The surface covered by this nanobody lay mostly along strands of a Rieske domain-containing protein from an Ignavibacteria bacterium, with neighbouring loops and a little helix. It mixed nonpolar side chains with lysines and acidic residues.

Target sequence: MSSVENFVKICKVSDLPERKGVRVEIEEHDLAIFKIGTEIFVISNICPHNHTSQMFNGHLNNYSISCPVHGWIFDLRTGKTLSNNSNIKTYEIKIEDDYLFVKLPKSYYKW

Starting nanobody: QVQLVESGGGLVQPGRSLRLSCAASGYDGIILRMAWYRQAPGKQRELVASIYLSGSADYADSVKGRFTISRDNGKNTVYLQMNSLKPEDTAVYYCNVFLTGYWGQGTQVTVSS

Folding the sequences together gives this model.
Amino acid sequence: MSSVENFVKICKVSDLPERKGVRVEIEEHDLAIFKIGTEIFVISNICPHNHTSQMFNGHLNNYSISCPVHGWIFDLRTGKTLSNNSNIKTYEIKIEDDYLFVKLPKSYYKW
Amino acid sequence: QVQLVESGGGLVQPGRSLRLSCAASGYDGIILRMAWYRQAPGKQRELVASIYLSGSADYADSVKGRFTISRDNGKNTVYLQMNSLKPEDTAVYYCNVFLTGYWGQGTQVTVSS
């Protein structure tokens, strides 16, 4: 049995800058999006070390992203640190017709 | 702190035009998508139009062909040009950073003869 996916249409892929993080806030979710060539990676924008909302400003080296505050380094593909510290959350995505969708827990507003 | 400030609402006769503006400030990063919503008395808030960073736009069927959303990325400002206004367009219009909790205070648009 398949269930309905909770994919949210976020933005156009062509609007994303190459190798520069973009912050996206969706309700309580604070995300950092990175485009590397044809690949898109979405992680939490909140560094698990100090809980700052700065990962989108991180330094990108290949598939590693460093937090600009204290320099913790995470793999964009897995969220794992290069040390044995806390990992950063990664998000499942899909791309359809130049639109980026991110899988998020569904939140309902009646607004 | 994020602030959204709408302006341009008013009382107009049917068939006339209004242009709404919304300036966003204090947002950390690029605003990829902006939206206009409206809420008439006794009704739920509904999406009117949204605009992507590139200028591509989506419209509700009820306003398609009459309303045009646009943005100035340098000023983080979004506009709604409302032509051929009808009494059913009467509502409070809200600016929103799409899918966030950042909303303006709203601006009243009243279309009445």
């Amino acid at each position: 049995m398949s269930s309905v996916e909770n994919f949210v249409k976020i933005c156009k892929v062509s609007d994303l800058p190459e190798r520069k993080g973009v912050r996206v806030e969706i309700e309580e979710h604070d995300l950092a999006i990175f485009k590397i060539g044809t690949e898109i990676f979405v992680i939490s924008n909140i560094c698990p070390h100090n809980h700052t909302s700065q990962m989108f400003n991180g330094h990108l080296n290949n598939y590693s992203i460093s937090c600009p505050v204290h320099g913790w380094i995470f793999d964009l593909r897995t969220g794992k640190t290069l040390s044995n510290n806390s990992n950063i959350k990664t998000y499942e995505i899909k791309i359809e017709d130049d639109y980026l969708f991110v899988k998020l827990p569904k939140s309902y507003y009646k607004w | 702190q994020v602030q959204l400030v709408e302006s341009g609402g008013g009382l107009v006769q049917p068939g006339r035009s209004l242009r709404l503006s919304c300036a966003a400030s204090g947002y950390d990063g690029i605003i990829l998508r902006m939206a206009w919503y409206r809420q008439a008395p006794g009704k739920q808030r509904e999406l009117v139009a949204s605009i992507y960073l590139s200028g591509s736009a989506d419209y509700a069927d009820s306003v398609k062909g009459r309303f045009t959303i646009s943005r100035d990325n340098g000023k983080n400002t979004v506009y709604l040009q409302m032509n051929s206004l009808k009494p059913e367009d009467t509502a409070v219009y809200y600016c929103n950073v799409f899918l966030t909790g950042y909303w303006g205070q709203g601006t009243q648009v009243t279309v009445s003869s």

Every structure and outcome below was predicted by a structural model, and none was verified by measurement. Each candidate was compared with its parent, the best design up to that point. Residues belong to the binder unless marked as the target's.

The first candidate carried p.Asp28Gly in CDR1, where the aspartate grazed target Phe56. By the model it was about as likely to bind as the parent, which was kept. Glycine made no lasting contact, suggesting that the aspartate had contributed little.

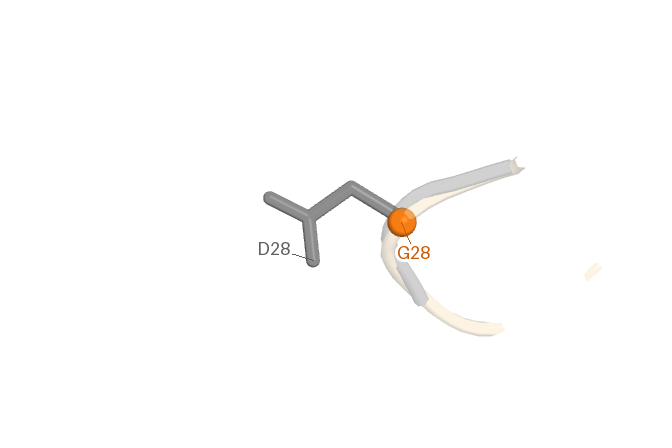
In this overlay of p.Asp28Gly, the old side chain is gray and the new residue orange, while target residues, blue in close-ups, are too distant to appear. The close-ups each come from a single predicted structure, whose polar contacts are dashed; the text goes by what most predictions agree on, which may be fewer bonds.

Next came p.Arg33Glu in CDR1, p.Leu53Asn in CDR2 and p.Tyr102Asn in CDR3. Arg33 had brushed target Lys9 and Ile10, Leu53 had met target Asp15 through packing and a backbone hydrogen bond, and Tyr102 had grazed target Glu25. Predicted binding became far less likely. No reliable arrangement of the complex emerged, and no single replacement could be blamed.

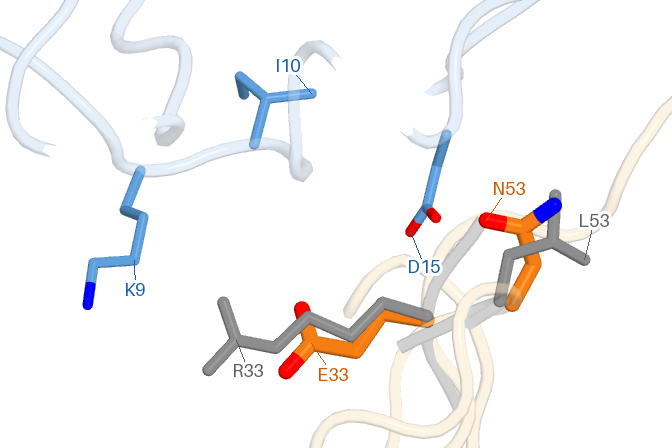
Replacements p.Leu53Asn and p.Arg33Glu are overlaid on the parent's pose near target Lys9, Ile10 and Asp15.

The replacement p.Asp58Glu lengthened a CDR2 side chain that had no steady partner. The model judged this candidate more likely to bind, and it became the parent. Glu58 formed a salt bridge with target Lys9, probably because the extra methylene brought its carboxylate within reach.

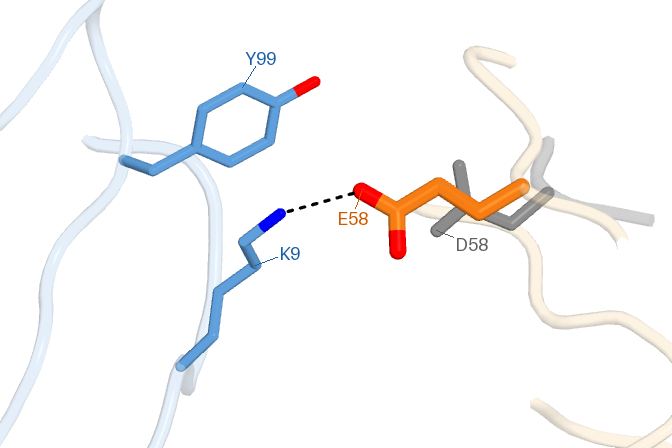
Replacement p.Asp58Glu is shown with target Lys9 and Tyr99.

Another candidate combined p.Ile30Pro in CDR1 with p.Tyr52Phe and p.Leu53Ala in CDR2. Ile30 had rested on target Pro17, Tyr52 on target Cys11, Lys12 and Tyr99, and Leu53 on target Asp15. It was computed to be less likely to bind. Pro30 lay against target Val22, Phe52 exchanged target Lys12 for Lys9, and Ala53 still touched target Asp15 but lacked the backbone hydrogen bond. Any of these shifts might have mattered.

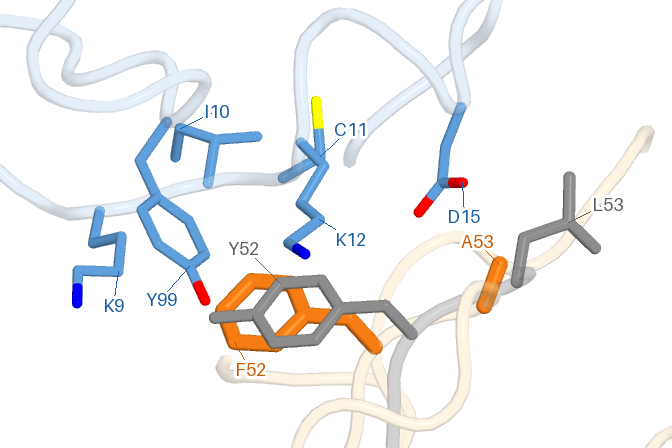
Replacements p.Tyr52Phe and p.Leu53Ala appear with target Lys9, Cys11, Lys12, Asp15 and Tyr99.

The set p.Ser56Trp, p.Glu58Ser and p.Thr100Tyr altered CDR2's hydrogen bond to target Lys12, its salt bridge to target Lys9, and CDR3's packing against target Glu25, respectively. In the model, binding was far less likely. The nanobody had no dependable placement, plausibly owing to added bulk, the lost charge pair, or both.

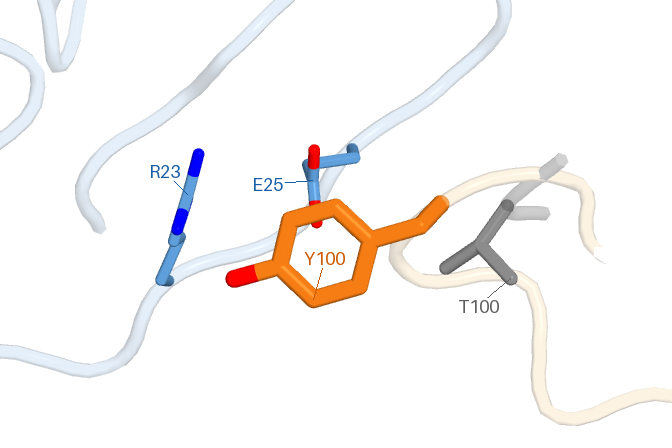
Replacement p.Thr100Tyr is superimposed on the parent's pose beside target Arg23 and Glu25.

On its own, p.Tyr52Phe removed the hydroxyl from the ring lying against target Cys11, Lys12 and Tyr99. This candidate was predicted less likely to bind. The ring again traded target Lys12 for Lys9, so the hydroxyl may have helped position it in this parent.

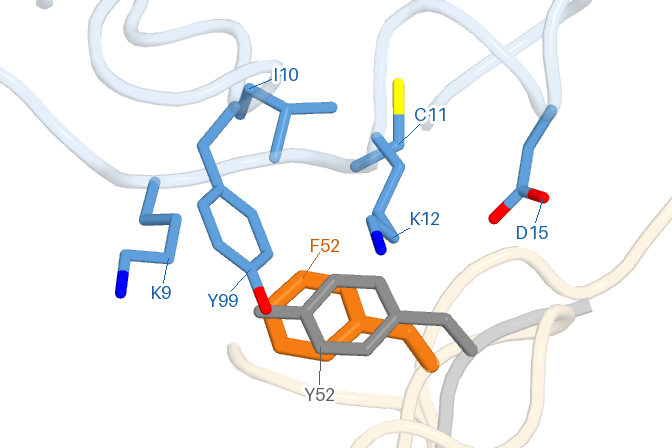
Replacement p.Tyr52Phe is drawn among target Lys9, Cys11, Lys12 and Tyr99.

With p.Ser54Thr, a methyl group was added to a CDR2 residue that had a backbone hydrogen bond to target Asp15. Binding came out less likely in the prediction. Thr54 still hydrogen-bonded to that aspartate, but the backbone bond was gone, perhaps because branching disturbed the loop's geometry.

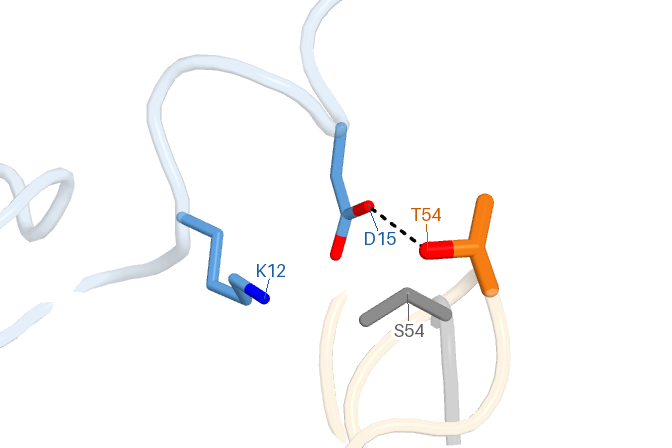
Replacement p.Ser54Thr is shown beside target Lys12 and Asp15.

The replacements p.Leu32Asn, p.Leu53Arg and p.Leu99Tyr changed a leucine in each CDR. Leu32 had nestled against target Cys11, Leu16 and Val22, Leu53 against target Asp15, and Leu99 against target Ile26. The model rated the candidate far less likely to bind and could not place it with confidence. Polar asparagine seemed ill suited to a nonpolar patch, though its effect was not isolated.

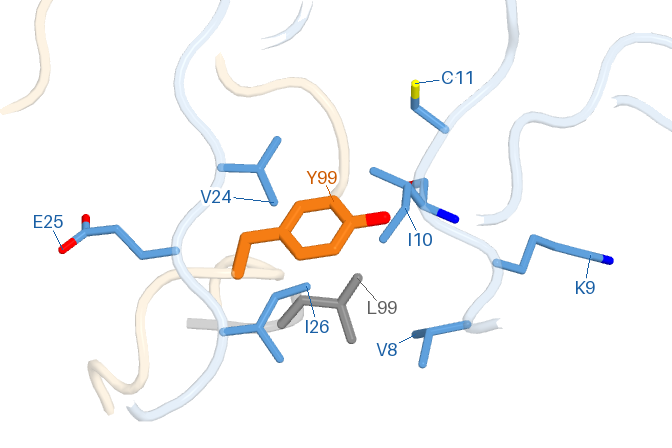
Replacement p.Leu99Tyr is laid onto the parent's pose near target Val8, Val24 and Ile26.

The single replacement p.Ser56Arg exchanged the serine that hydrogen-bonded to target Lys12. It left the nanobody far less likely to bind, by the model, with no convincing complex. A long, positive side chain beside a lysine could have caused crowding, repulsion or both; crowding would also fit the earlier candidate containing Trp56.

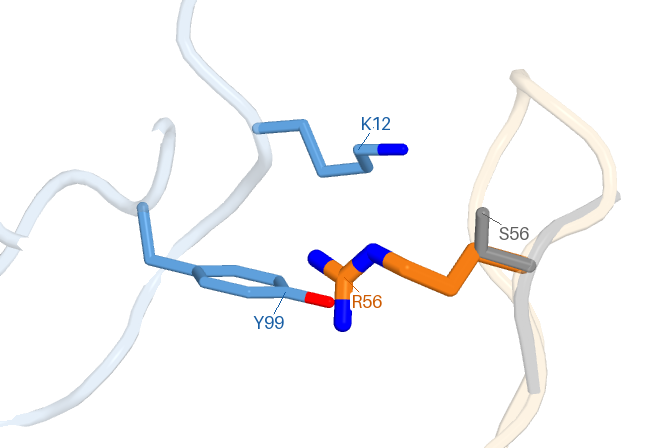
Replacement p.Ser56Arg is overlaid on the parent's pose with target Lys12 and Tyr99.

Then p.Ser54Thr, p.Glu58Arg and p.Leu99Pro changed residues that had engaged target Asp15, Lys9 and Ile26, respectively. Binding was computed to be far less likely, and the pose was uncertain. Thr54 had already been unfavourable alone; arginine may also have repelled target Lys9, and proline may have distorted CDR3.

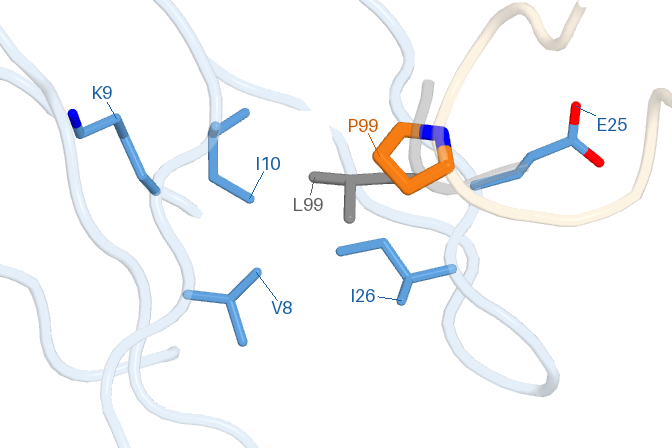
Replacement p.Leu99Pro is superimposed on the parent's pose near target Val8, Glu25 and Ile26.

A further candidate joined p.Tyr27Arg in CDR1 to p.Tyr52Glu and p.Leu99Asn. Tyr27 had skimmed target Arg23 and Glu25, Tyr52 had covered target Cys11, Lys12 and Tyr99, and Leu99 had touched target Ile26. The prediction made it far less likely to bind. Its contacts could not be trusted, but exchanging rings and a leucine for charged or polar groups presumably sacrificed packing.

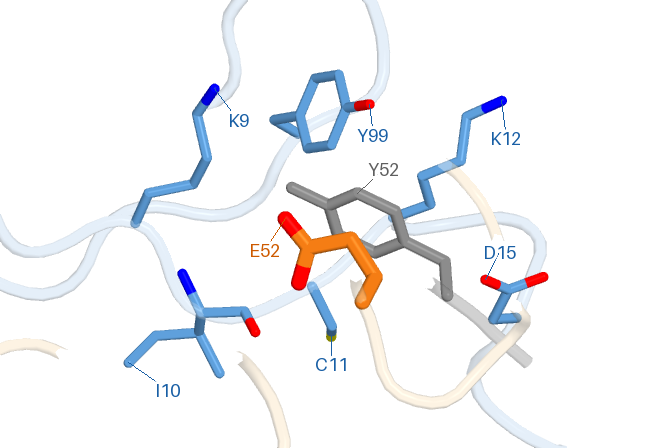
Replacement p.Tyr52Glu appears with target Cys11, Lys12, Asp15 and Tyr99.

Before p.Leu32Tyr, p.Leu99Tyr and p.Tyr102Val, the leucines held their nonpolar contacts around target Val22 and Ile26, while Tyr102 leaned on and hydrogen-bonded to target Glu25. The combination was modelled as far less likely to bind, without a settled pose. The new rings may have been too large, and valine could not supply the tyrosine's hydroxyl.

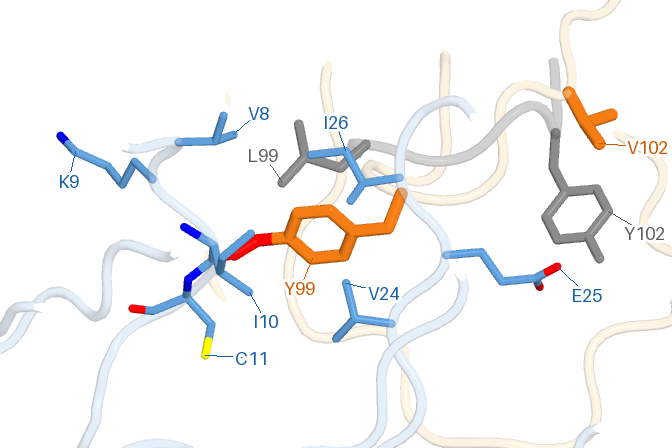
Replacements p.Leu99Tyr and p.Tyr102Val are shown with target Val8, Val24, Glu25 and Ile26.

In CDR3, p.Thr100Ser removed a methyl group from the residue resting on target Glu25. This candidate was more likely to bind, according to the model, and became the parent, retaining Glu58. Ser100 only brushed target Glu25 and Glu27, so the contacts did not explain the gain.

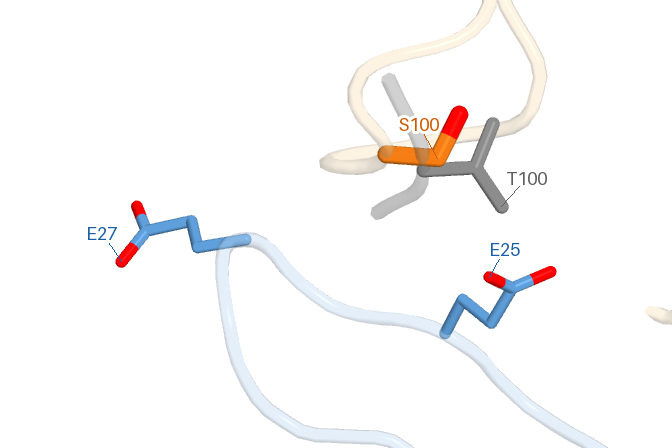
Replacement p.Thr100Ser is drawn beside target Glu25 and Glu27.

The next combination was p.Tyr52Phe, p.Ser56Gly and p.Gly101Arg. Tyr52 had lain against target Cys11, Lys12 and Tyr99, Ser56 had hydrogen-bonded to target Lys12, and Gly101 in CDR3 had lacked a stable contact. Predicted binding became more likely, and all three replacements passed into the new parent.

Phe52 kept the tyrosine's partners and added target Lys9. Gly56 scarcely reached target Lys12, but neighbouring Gly55 gained a backbone hydrogen bond to it. Arg101 formed a salt bridge with target Glu25, despite lying near the positive target Arg23. Since Phe52 alone had been unfavourable, its new surroundings probably offset or altered its effect, but the credit could not be divided.

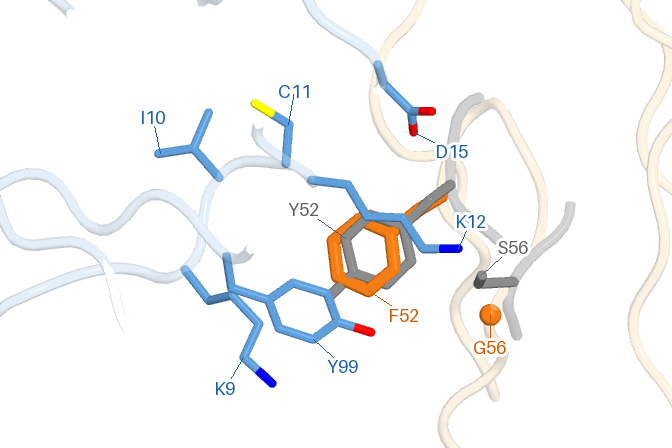
Replacements p.Tyr52Phe and p.Ser56Gly appear among target Lys9, Cys11, Lys12 and Tyr99.

The replacement p.Leu99Phe enlarged a CDR3 residue that touched target Ile26 and shared a backbone-to-backbone hydrogen bond with target Glu27. The model found binding less likely. Phe99 kept both contacts and reached target Val8, while Arg101 no longer sat near target Arg23. These seemingly helpful changes left the result unexplained, although the ring may have fitted awkwardly.

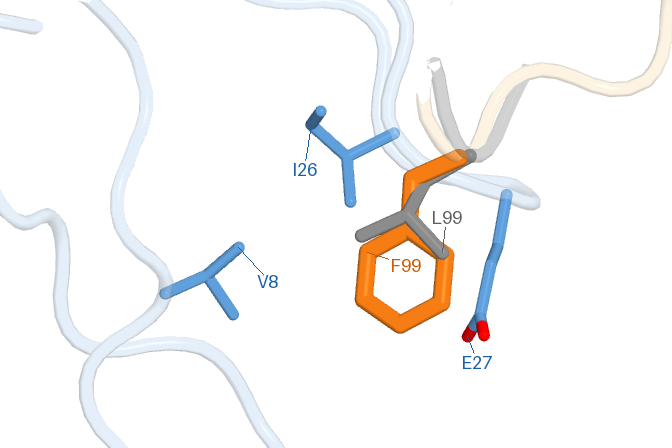
Replacement p.Leu99Phe is shown with target Val8, Ile26 and Glu27.

At the same position, p.Leu99Gly removed the side chain lying against target Ile26. The computed likelihood of binding was essentially unchanged, and the parent stayed. Gly99 preserved the backbone bond to target Glu27, suggesting that the main chain mattered more here than the leucine's packing.

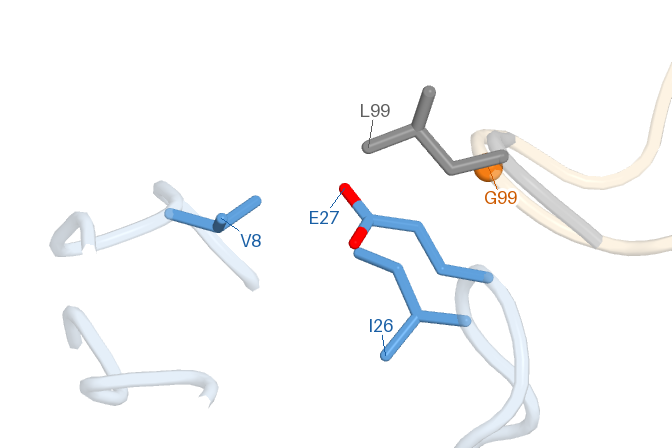
Replacement p.Leu99Gly is shown with target Val8, Ile26 and Glu27.

Another candidate carried p.Phe52Val, p.Phe98Val and p.Ser100Gln. Phe52 had contacted target Lys9, Cys11, Lys12 and Tyr99; Phe98 in CDR3 had grazed target Lys9, Glu25 and Ile26; and Ser100 had, in this parent, rested on target Glu25. Binding was far less likely by the model, which gave no reliable complex. Losing the broadly packed ring at position 52 was one plausible cause.

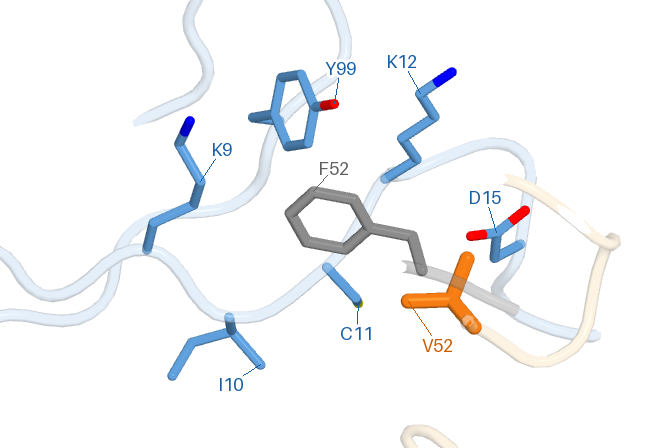
Replacement p.Phe52Val is drawn among target Lys9, Cys11, Lys12 and Tyr99.

The best design overall carried p.Tyr52Phe, p.Ser56Gly, p.Asp58Glu, p.Thr100Ser and p.Gly101Arg, and was predicted far more likely to bind than the starting nanobody.

Final sequence: QVQLVESGGGLVQPGRSLRLSCAASGYDGIILRMAWYRQAPGKQRELVASIFLSGGAEYADSVKGRFTISRDNGKNTVYLQMNSLKPEDTAVYYCNVFLSRYWGQGTQVTVSS

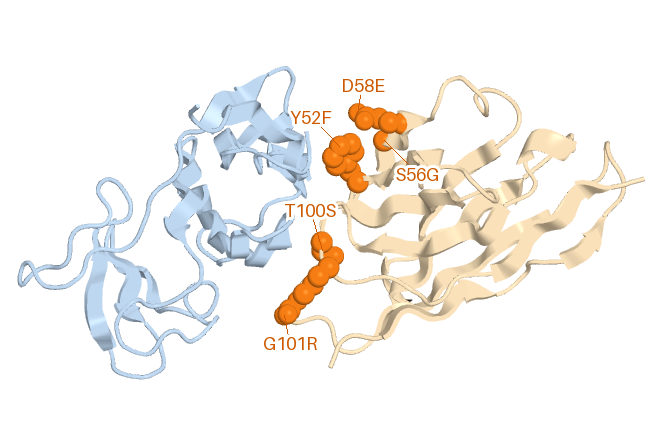
The whole final complex shows the target in pale blue and the binder in pale orange, with side chains that differ from the start as orange spheres.

The predictions favoured a binder with nonpolar packing supported by well-matched polar contacts. Leu32 and Ile30 covered the patch around target Val22, and an aromatic ring at position 52 lay against target Cys11 and Tyr99, with phenylalanine favoured only in the design that also gained Gly56 and Arg101. Leu53, Ser54 and Gly55 supplied hydrogen bonds to target Asp15 and Lys12, while Arg101 and Tyr102 engaged target Glu25. The clearest individual preferences were for glutamate at 58, long enough to reach target Lys9, and for serine over threonine at 54 and 100. Position 56 suited a small residue, and position 99 accepted leucine or glycine with its backbone bonded to target Glu27.

The predictions argued against arginine at 56 and phenylalanine at 99. Less certainly, because those replacements came in groups, they also discouraged replacing Leu32, removing the ring at 52, or giving up the negative charge at 58.